Mutating a minibinder against a cupin type-2 domain

Target, a cupin type-2 domain-containing protein from Alphaproteobacteria: MPKLDLAAIPQTNATGYPAPFDAPVQGRWYRRLAPAAGMTQLKASHVVLKPGAWSSQRHWHRDIDELLVMVSGEAVLVDDAGEQVIHPGDIIAWPAGVENGHHLQNRSDEDCVFVVAAAGDYESDGGEYPDIDMVFDPDGYARKDGTRYETDRIP

Starting minibinder, 74 residues: MEEEIKKELKRVTKKLLKEGYPKKMINIAIEYFYMLPPKKKNKMIKKMLKKGDDYAVEYMKKIIKEARQELRRI

The predicted pose of the binder on its target:
Amino acid sequence: MPKLDLAAIPQTNATGYPAPFDAPVQGRWYRRLAPAAGMTQLKASHVVLKPGAWSSQRHWHRDIDELLVMVSGEAVLVDDAGEQVIHPGDIIAWPAGVENGHHLQNRSDEDCVFVVAAAGDYESDGGEYPDIDMVFDPDGYARKDGTRYETDRIP
Amino acid sequence: MEEEIKKELKRVTKKLLKEGYPKKMINIAIEYFYMLPPKKKNKMIKKMLKKGDDYAVEYMKKIIKEARQELRRI
Repeated sequence: MPKLDLAAIPQTNATGYPAPFDAPVQGRWYRRLAPAAGMTQLKASHVVLKPGAWSSQRHWHRDIDELLVMVSGEAVLVDDAGEQVIHPGDIIAWPAGVENGHHLQNRSDEDCVFVVAAAGDYESDGGEYPDIDMVFDPDGYARKDGTRYETDRIP
Repeated sequence: MEEEIKKELKRVTKKLLKEGYPKKMINIAIEYFYMLPPKKKNKMIKKMLKKGDDYAVEYMKKIIKEARQELRRI
């Protein structure tokens, strides 16, 4: 049925981040909408951020567009321009290749909920995490000197 | 059928570990697989059981790639 039954889609807080960078995202609970709906051209998640959780480490993508819609609660968008509060109905777009590292933090005492969609060249994509010693490419996470983190490596 | 696929995925996990895939990624990929729509998931379970472990290993490598792309988007 085209209307997704969110209650029927399992939540997870899984992350590929190596320690200690995984700690801030433990309260990020999401439903993978694309595989649940059989969509292959678009990736999308329904995300619940618990109080204090981050949506991700602050990052940007070379080859992926991202679009985020705030559904409920509030979060702080942190990027190169600083910090701003995002309210329900607000929409954020991040074009591929714009090196403005970004993420959301839930600094409130309530859950916040958003939907994020993404599309682009996942096979070639890479990017950088400005605040930490990490980059990513098709082969996984690496330090900025090129040495690999092992937890996300593919042989 | 449920017990059979659990046993096959244990064998597949052992093969993937031997090939150097991190256990964390294998576990995330199995979670991702079980979150697929029931019709697609059940069709793939039947196919993996019919075609055997080598087919299942290659399919799970594809799932690892897909799950990893999802992890990096978030």

The site spans target strands bearing Arg28, Arg32 and Lys43, and loops that include Thr12 to Tyr17, Tyr122 to Glu123 and Glu150 to Pro155. The binder meets it with helices 2 and 4 and their adjoining loops. All structures and binding outcomes here are computational estimates, and none has been measured. Each step makes one mutation in the parent sequence, the best design so far, and is compared with it.

Step 1. Ile28→Met, in binder helix 2, is predicted to be neutral for binding. Isoleucine rests against target Ala14, while methionine leaves it and only grazes target Arg32. The Ala14 contact seems dispensable, and the parent sequence stays.

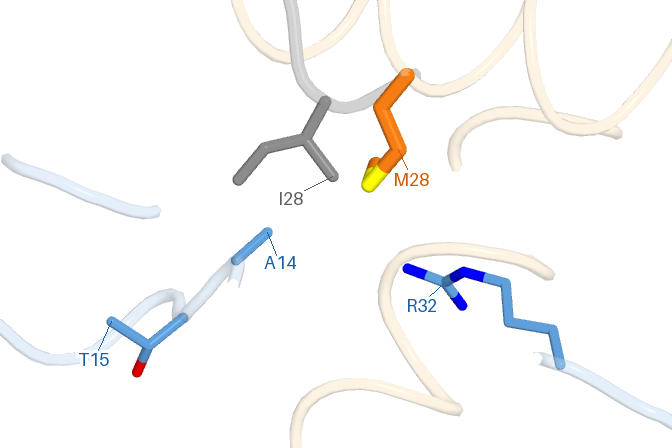
Binder Ile28→Met beside target Ala14, Thr15 and Arg32, with the old side chain gray, the new one orange and target residues blue. Throughout, dashed lines are the polar contacts of just the one model drawn; the description keeps to bonds found in a majority of the models.

Step 2. If the binder undergoes Arg73→Asn in helix 4, its complex is expected to form far more readily. Arginine lies against target Lys43, Ala44 and Ala118 and hydrogen-bonds to Ser45. Asparagine keeps the target's Lys43 and Ala118 and adds packing and a hydrogen bond with its Tyr122. A short, neutral side chain plausibly fits better and removes a positive charge from beside the target's lysine. This becomes the parent sequence.

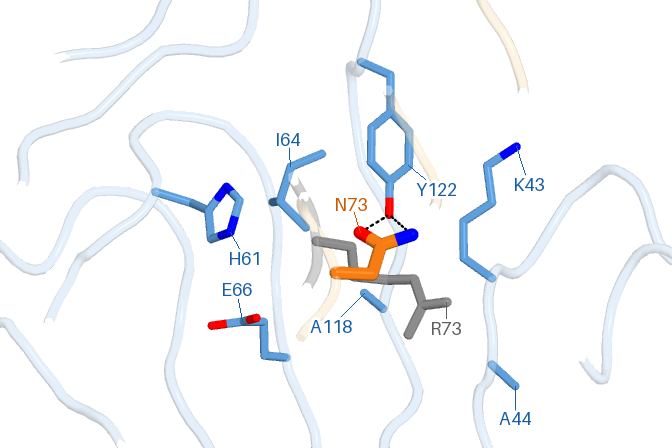
Binder Arg73→Asn among target Lys43, Ala44, Ala118 and Tyr122.

Step 3. Assuming the binder acquires Arg72→Thr in helix 4, the complex is modelled as less stable. Both residues touch target Phe136 and bond through their backbone to target His61, but threonine loses the salt bridge to target Asp152 and a hydrogen bond to the target backbone at Asp137. The shorter reach may matter in this parent sequence, which keeps Arg72.

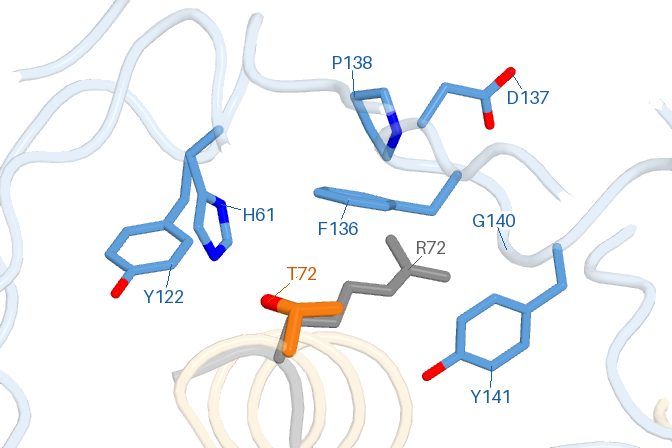
Binder Arg72→Thr with target His61, Phe136 and Asp137.

Step 4. If Gln69→Arg is engineered into helix 4, the target is predicted to find the binder a much looser partner. Glutamine leans on target Tyr122, and arginine exchanges that contact for a salt bridge with target Glu123. Binder Ile74 also leaves target Ser45. Lost packing may outweigh the new charge pair, though it hardly explains so large a drop. Gln69 stays.

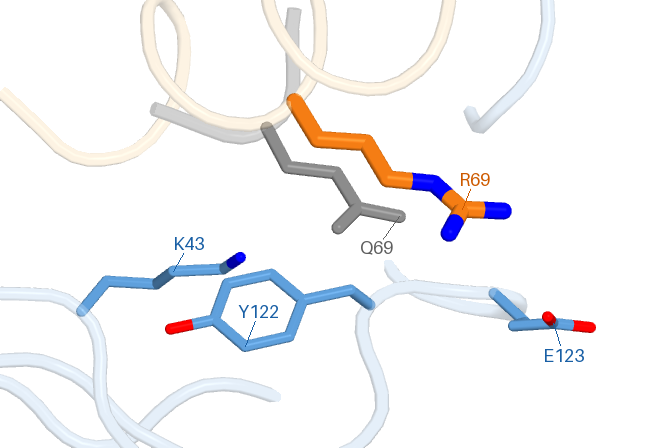
Binder Gln69→Arg near target Lys43, Tyr122 and Glu123.

Step 5. The Lys24→Phe variant, in helix 2, is expected to leave the binder far less able to bind. Lysine hydrogen-bonds to the target backbone at Thr15 and Tyr17 and touches Gly16, whereas phenylalanine keeps only the Gly16 contact. Binder Pro22 also comes away from target Thr151 to Arg153. The ring has no donor for backbone carbonyls, which probably unseats this end of the helix. Lys24 is retained.

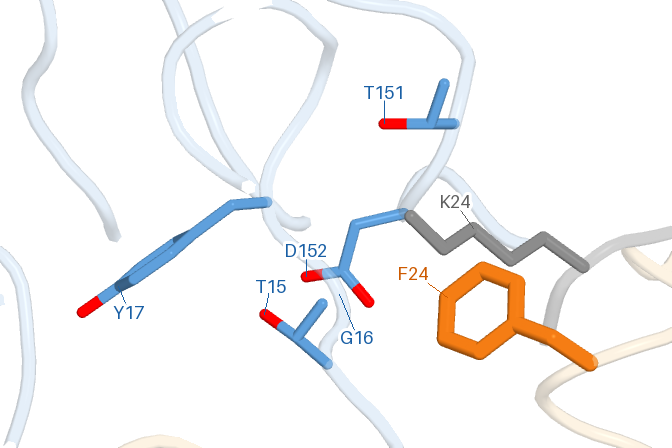
Binder Lys24→Phe beside target Thr15, Gly16 and Tyr17.

Step 6. Pro22→Glu, in the loop before helix 2, likely disfavors complex formation in the model. Proline sits along target Thr151, Asp152 and Arg153. Glutamate keeps Thr151 and hydrogen-bonds to the Asp152 backbone, while binder Lys24 and Met25 lose packing. Negative charge near target Glu150 and Asp152 is a plausible cost. The parent sequence is unchanged.

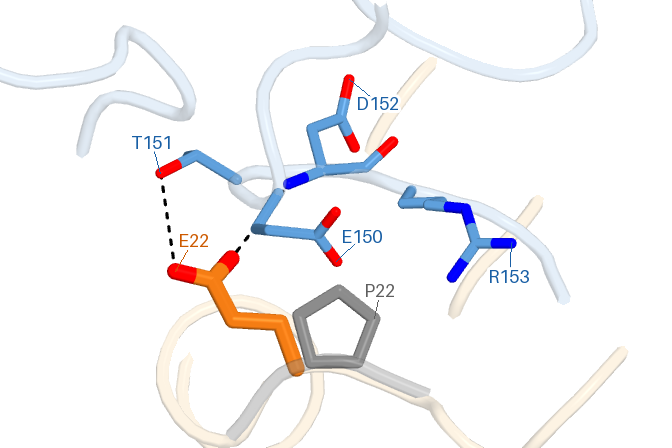
Binder Pro22→Glu along target Glu150, Thr151, Asp152 and Arg153.

Step 7. Gln69→Glu, in helix 4, appears neutral for predicted binding. Glutamate preserves glutamine's contact with target Tyr122 and forms a salt bridge with target Lys43, but also lies close to the like charge of target Glu123. Attraction and repulsion may cancel, and the mutation is not carried forward.

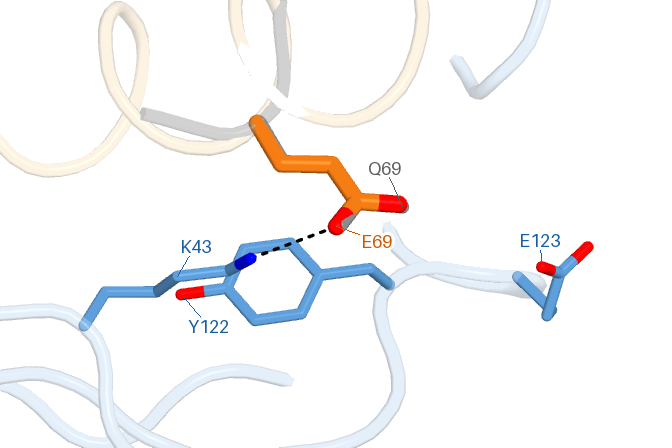
Binder Gln69→Glu with target Lys43, Tyr122 and Glu123.

Step 8. If the binder undergoes Tyr32→Phe in helix 2, the complex is predicted to form more readily. Tyrosine touches target Arg32 and Pro35, and phenylalanine only Arg32. That target arginine loses its salt bridge with binder Glu31, but gains one with binder Glu70, along with packing from binder Met35. Removing the hydroxyl may let these neighbors settle better around it. The parent sequence now carries Phe32 and Asn73.

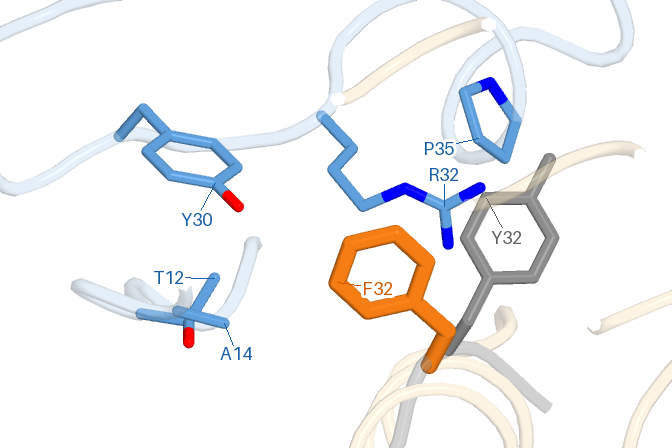
Binder Tyr32→Phe near target Tyr30, Arg32 and Pro35.

Step 9. Assuming this parent sequence acquires Gln69→Arg, the complex is computed to be about as stable as before. Glutamine's hydrogen bond to target Glu123 becomes a salt bridge, while binder Lys65 loses its own bridge to that residue. Unlike in step 4, arginine stays against target Tyr122, which may be why it is tolerated here. Gln69 remains.

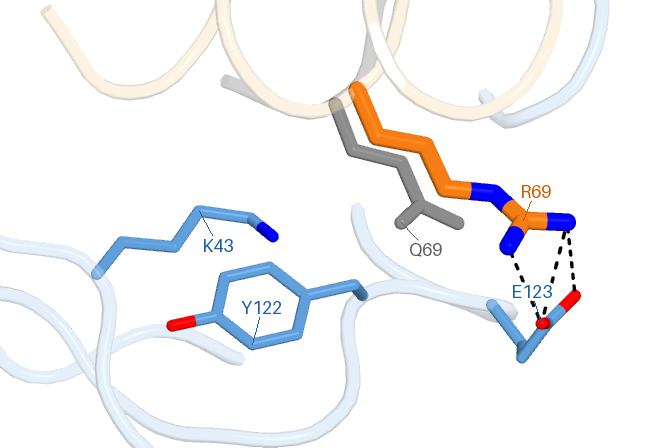
Binder Gln69→Arg shown with target Lys43, Tyr122 and Glu123.

Step 10. With Ile74→Arg engineered into the binder's C-terminus, the target is expected to find it an essentially unchanged partner. Isoleucine touches target Arg28. Arginine adds target Tyr30, a hydrogen bond to Ser45, and bonds from its own backbone to target Thr15, Tyr17 and Arg28. Binder Asn73, however, loses target Tyr122, so the tail seems to trade one set of contacts for another. Ile74 is kept.

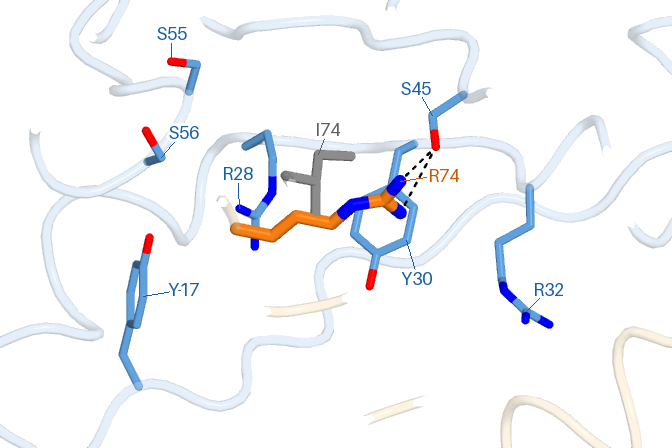
Binder Ile74→Arg among target Tyr17, Arg28, Tyr30 and Ser45.

Step 11. The Leu71→Val variant, in helix 4, is predicted to leave the binder less able to bind. Leucine nestles against target Thr15, while valine only brushes target Ala14, Gly16, Arg28, Tyr30 and Tyr141. Binder Arg72 also loses its backbone bond to target His61. Valine is probably too short for the space, and its β-branch suits a helix poorly. Leu71 stays.

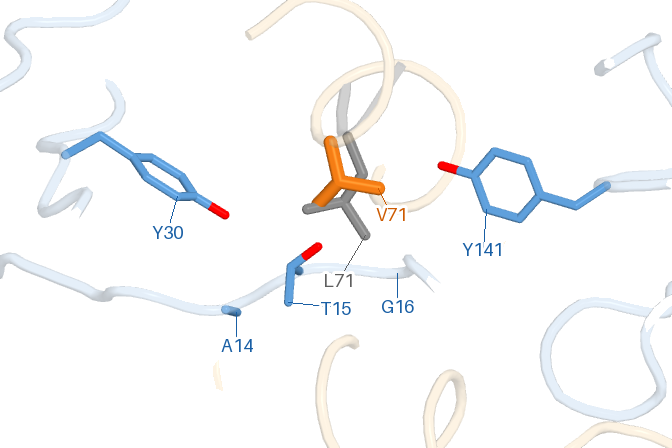
Binder Leu71→Val near target Ala14, Thr15, Gly16, Tyr30 and Tyr141.

Step 12. Phe32→Ile, in helix 2, is computed to disfavor complex formation. Isoleucine keeps phenylalanine's contact with target Arg32 and adds Pro35, but binder Lys24 loses target Gly16 and its hydrogen bond to Tyr17. A flat ring may suit the target's arginine and seat the helix better than a branched chain does. The parent sequence keeps Phe32.

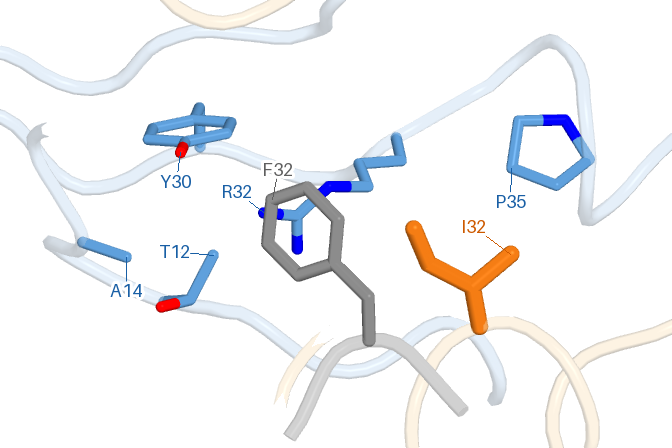
Binder Phe32→Ile with target Tyr30, Arg32 and Pro35.

Step 13. Arg72→Thr, made in the current parent sequence, appears to leave modelled binding about the same. Threonine loses target Tyr141 and the Asp152 salt bridge, keeps Phe136 and His61, and adds a bond from its backbone to target His59. Binder Ile64 gains contact with target Ile154. These gains may compensate, though the difference from step 3 is not clearly explained. Arg72 is retained.

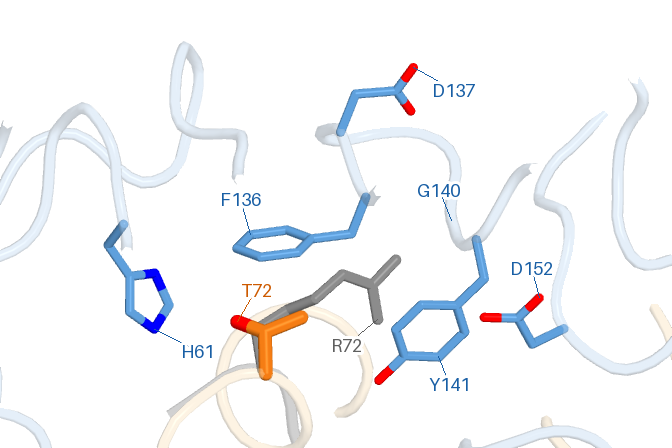
Binder Arg72→Thr among target His61, Phe136, Tyr141 and Asp152.

Step 14. If the binder undergoes Glu70→Lys in helix 4, the complex is expected to form far less readily. Glutamate lies against target Arg32 and Lys43 and forms a salt bridge with the arginine. Lysine touches only Lys43, and binder Asn73 loses its hydrogen bond to target Tyr122. Placing a positive charge beside these basic residues presumably turns attraction into repulsion. Glu70 stays.

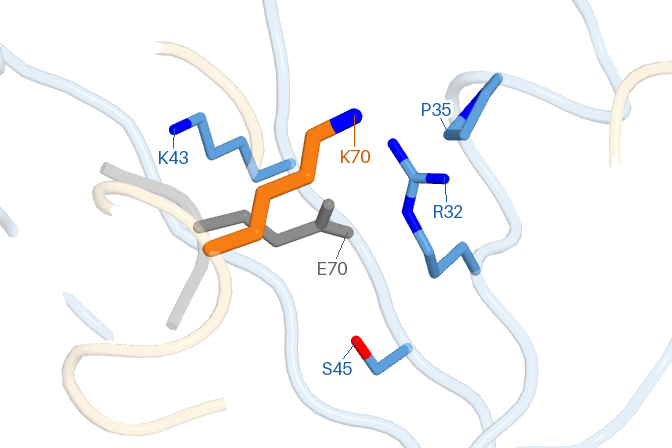
Binder Glu70→Lys beside target Arg32 and Lys43.

Step 15. Assuming the binder acquires Leu71→Glu in helix 4, the complex is predicted to be about equally stable. Glutamate keeps leucine's contact with target Thr15, hydrogen-bonds to it and to the Gly16 backbone, and forms a salt bridge with target Arg28. Binder Lys24 loses its bond to target Thr15. Alongside valine, this suggests that reach matters more here than hydrophobicity. The mutation is not adopted.

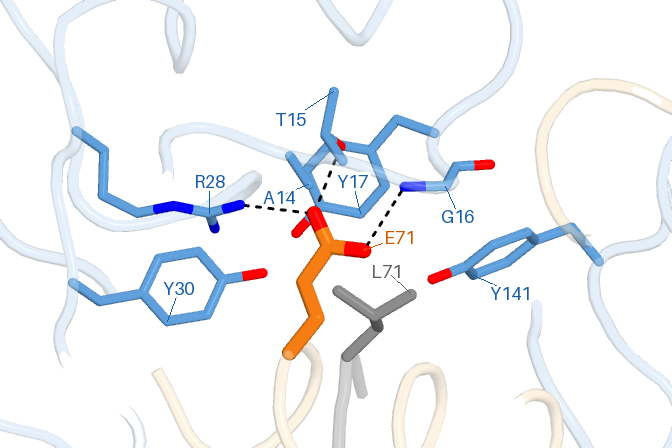
Binder Leu71→Glu with target Thr15, Gly16 and Arg28.

Step 16. If Pro22→Lys is engineered into the loop before helix 2, the target should find the binder much the same partner, by prediction. Lysine gives up proline's contacts with target Asp152 and Arg153, keeps Thr151 and forms a salt bridge with target Glu150. The favorable charge may offset lost packing, as glutamate's could not. Pro22 remains.

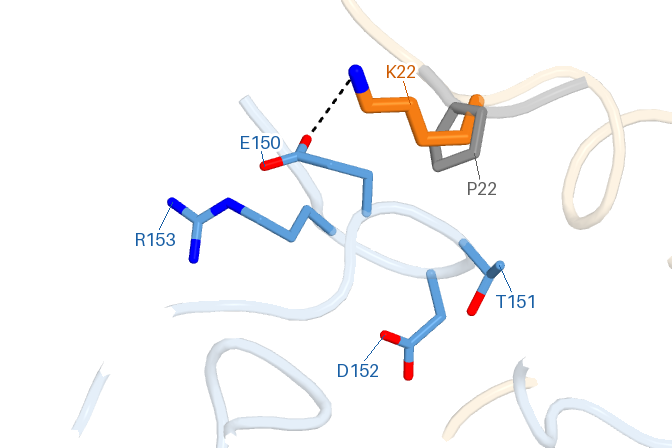
Binder Pro22→Lys along target Glu150, Thr151, Asp152 and Arg153.

Step 17. The Glu70→Asp variant, in helix 4, is expected to leave the binder about as able to bind. The shorter acid gives up glutamate's packing but forms salt bridges with both target Arg32 and Lys43. Given the lysine result, charge seems to count for more than length here. The parent sequence is unchanged.

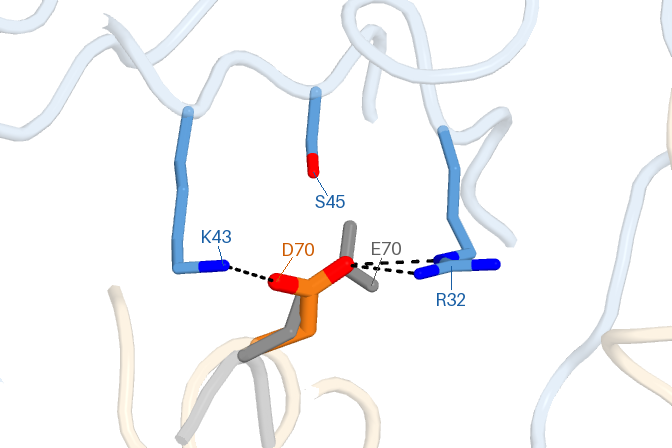
Binder Glu70→Asp near target Arg32, Lys43 and Ser45.

Step 18. Gln69→Phe, in helix 4, likely leaves modelled complex formation unaffected. The ring lies against target Tyr122 and Glu123 but cannot make glutamine's hydrogen bond to Glu123, and binder Asn73 loses its bond to target Tyr122. Nonpolar contact may make up for these losses. Gln69 is kept.

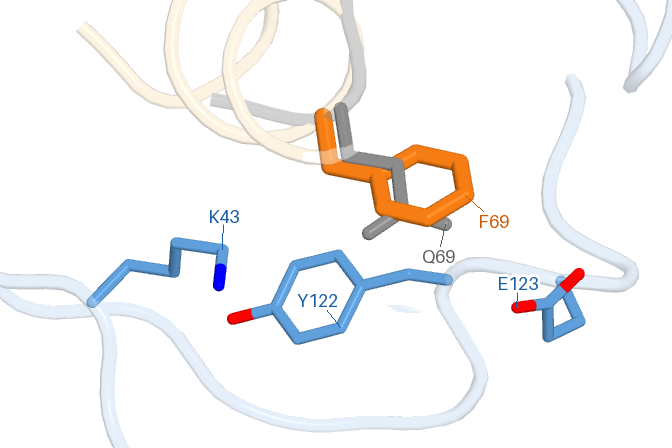
Binder Gln69→Phe with target Lys43, Tyr122 and Glu123.

The best design overall carries Arg73→Asn and Tyr32→Phe. It is predicted to bind far better than the start, with a confidently modelled interface.

Final sequence: MEEEIKKELKRVTKKLLKEGYPKKMINIAIEFFYMLPPKKKNKMIKKMLKKGDDYAVEYMKKIIKEARQELRNI

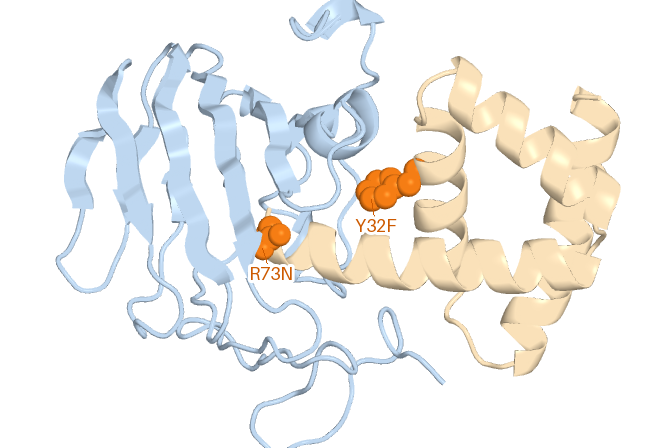
The whole final complex, with the target pale blue, the binder pale orange and the side chains that differ from the start as orange spheres.

Against this target, the predictions favor a binder whose helix 4 respects the basic patch at target Arg32 and Lys43. Binder position 70 wants an acid, either glutamate or aspartate, and position 73 does much better with short, neutral asparagine than with arginine. Position 71 needs to reach target Thr15, as leucine and glutamate do. In helix 2, the predictions favor lysine at 24, bonding to the target backbone at Thr15 and Tyr17, and phenylalanine at 32 against target Arg32, ahead of tyrosine or isoleucine.

Other binder positions allow more choice. Position 69 accepts varied side chains, and every tolerated one stays against target Tyr122. Position 22 takes proline or lysine, and the single substitutions at 28 and 74 make little difference. Arginine is the safer choice at 72, since threonine matches it in only one background. Binder Arg68 also bridges to target Asp152, but its importance is untested.

The predictions argue against positive charge at binder positions 70 and 73, an acid at 22, phenylalanine at 24 and a short branched residue at 71. They also caution that a new salt bridge or hydrogen bond need not help when it displaces existing contacts.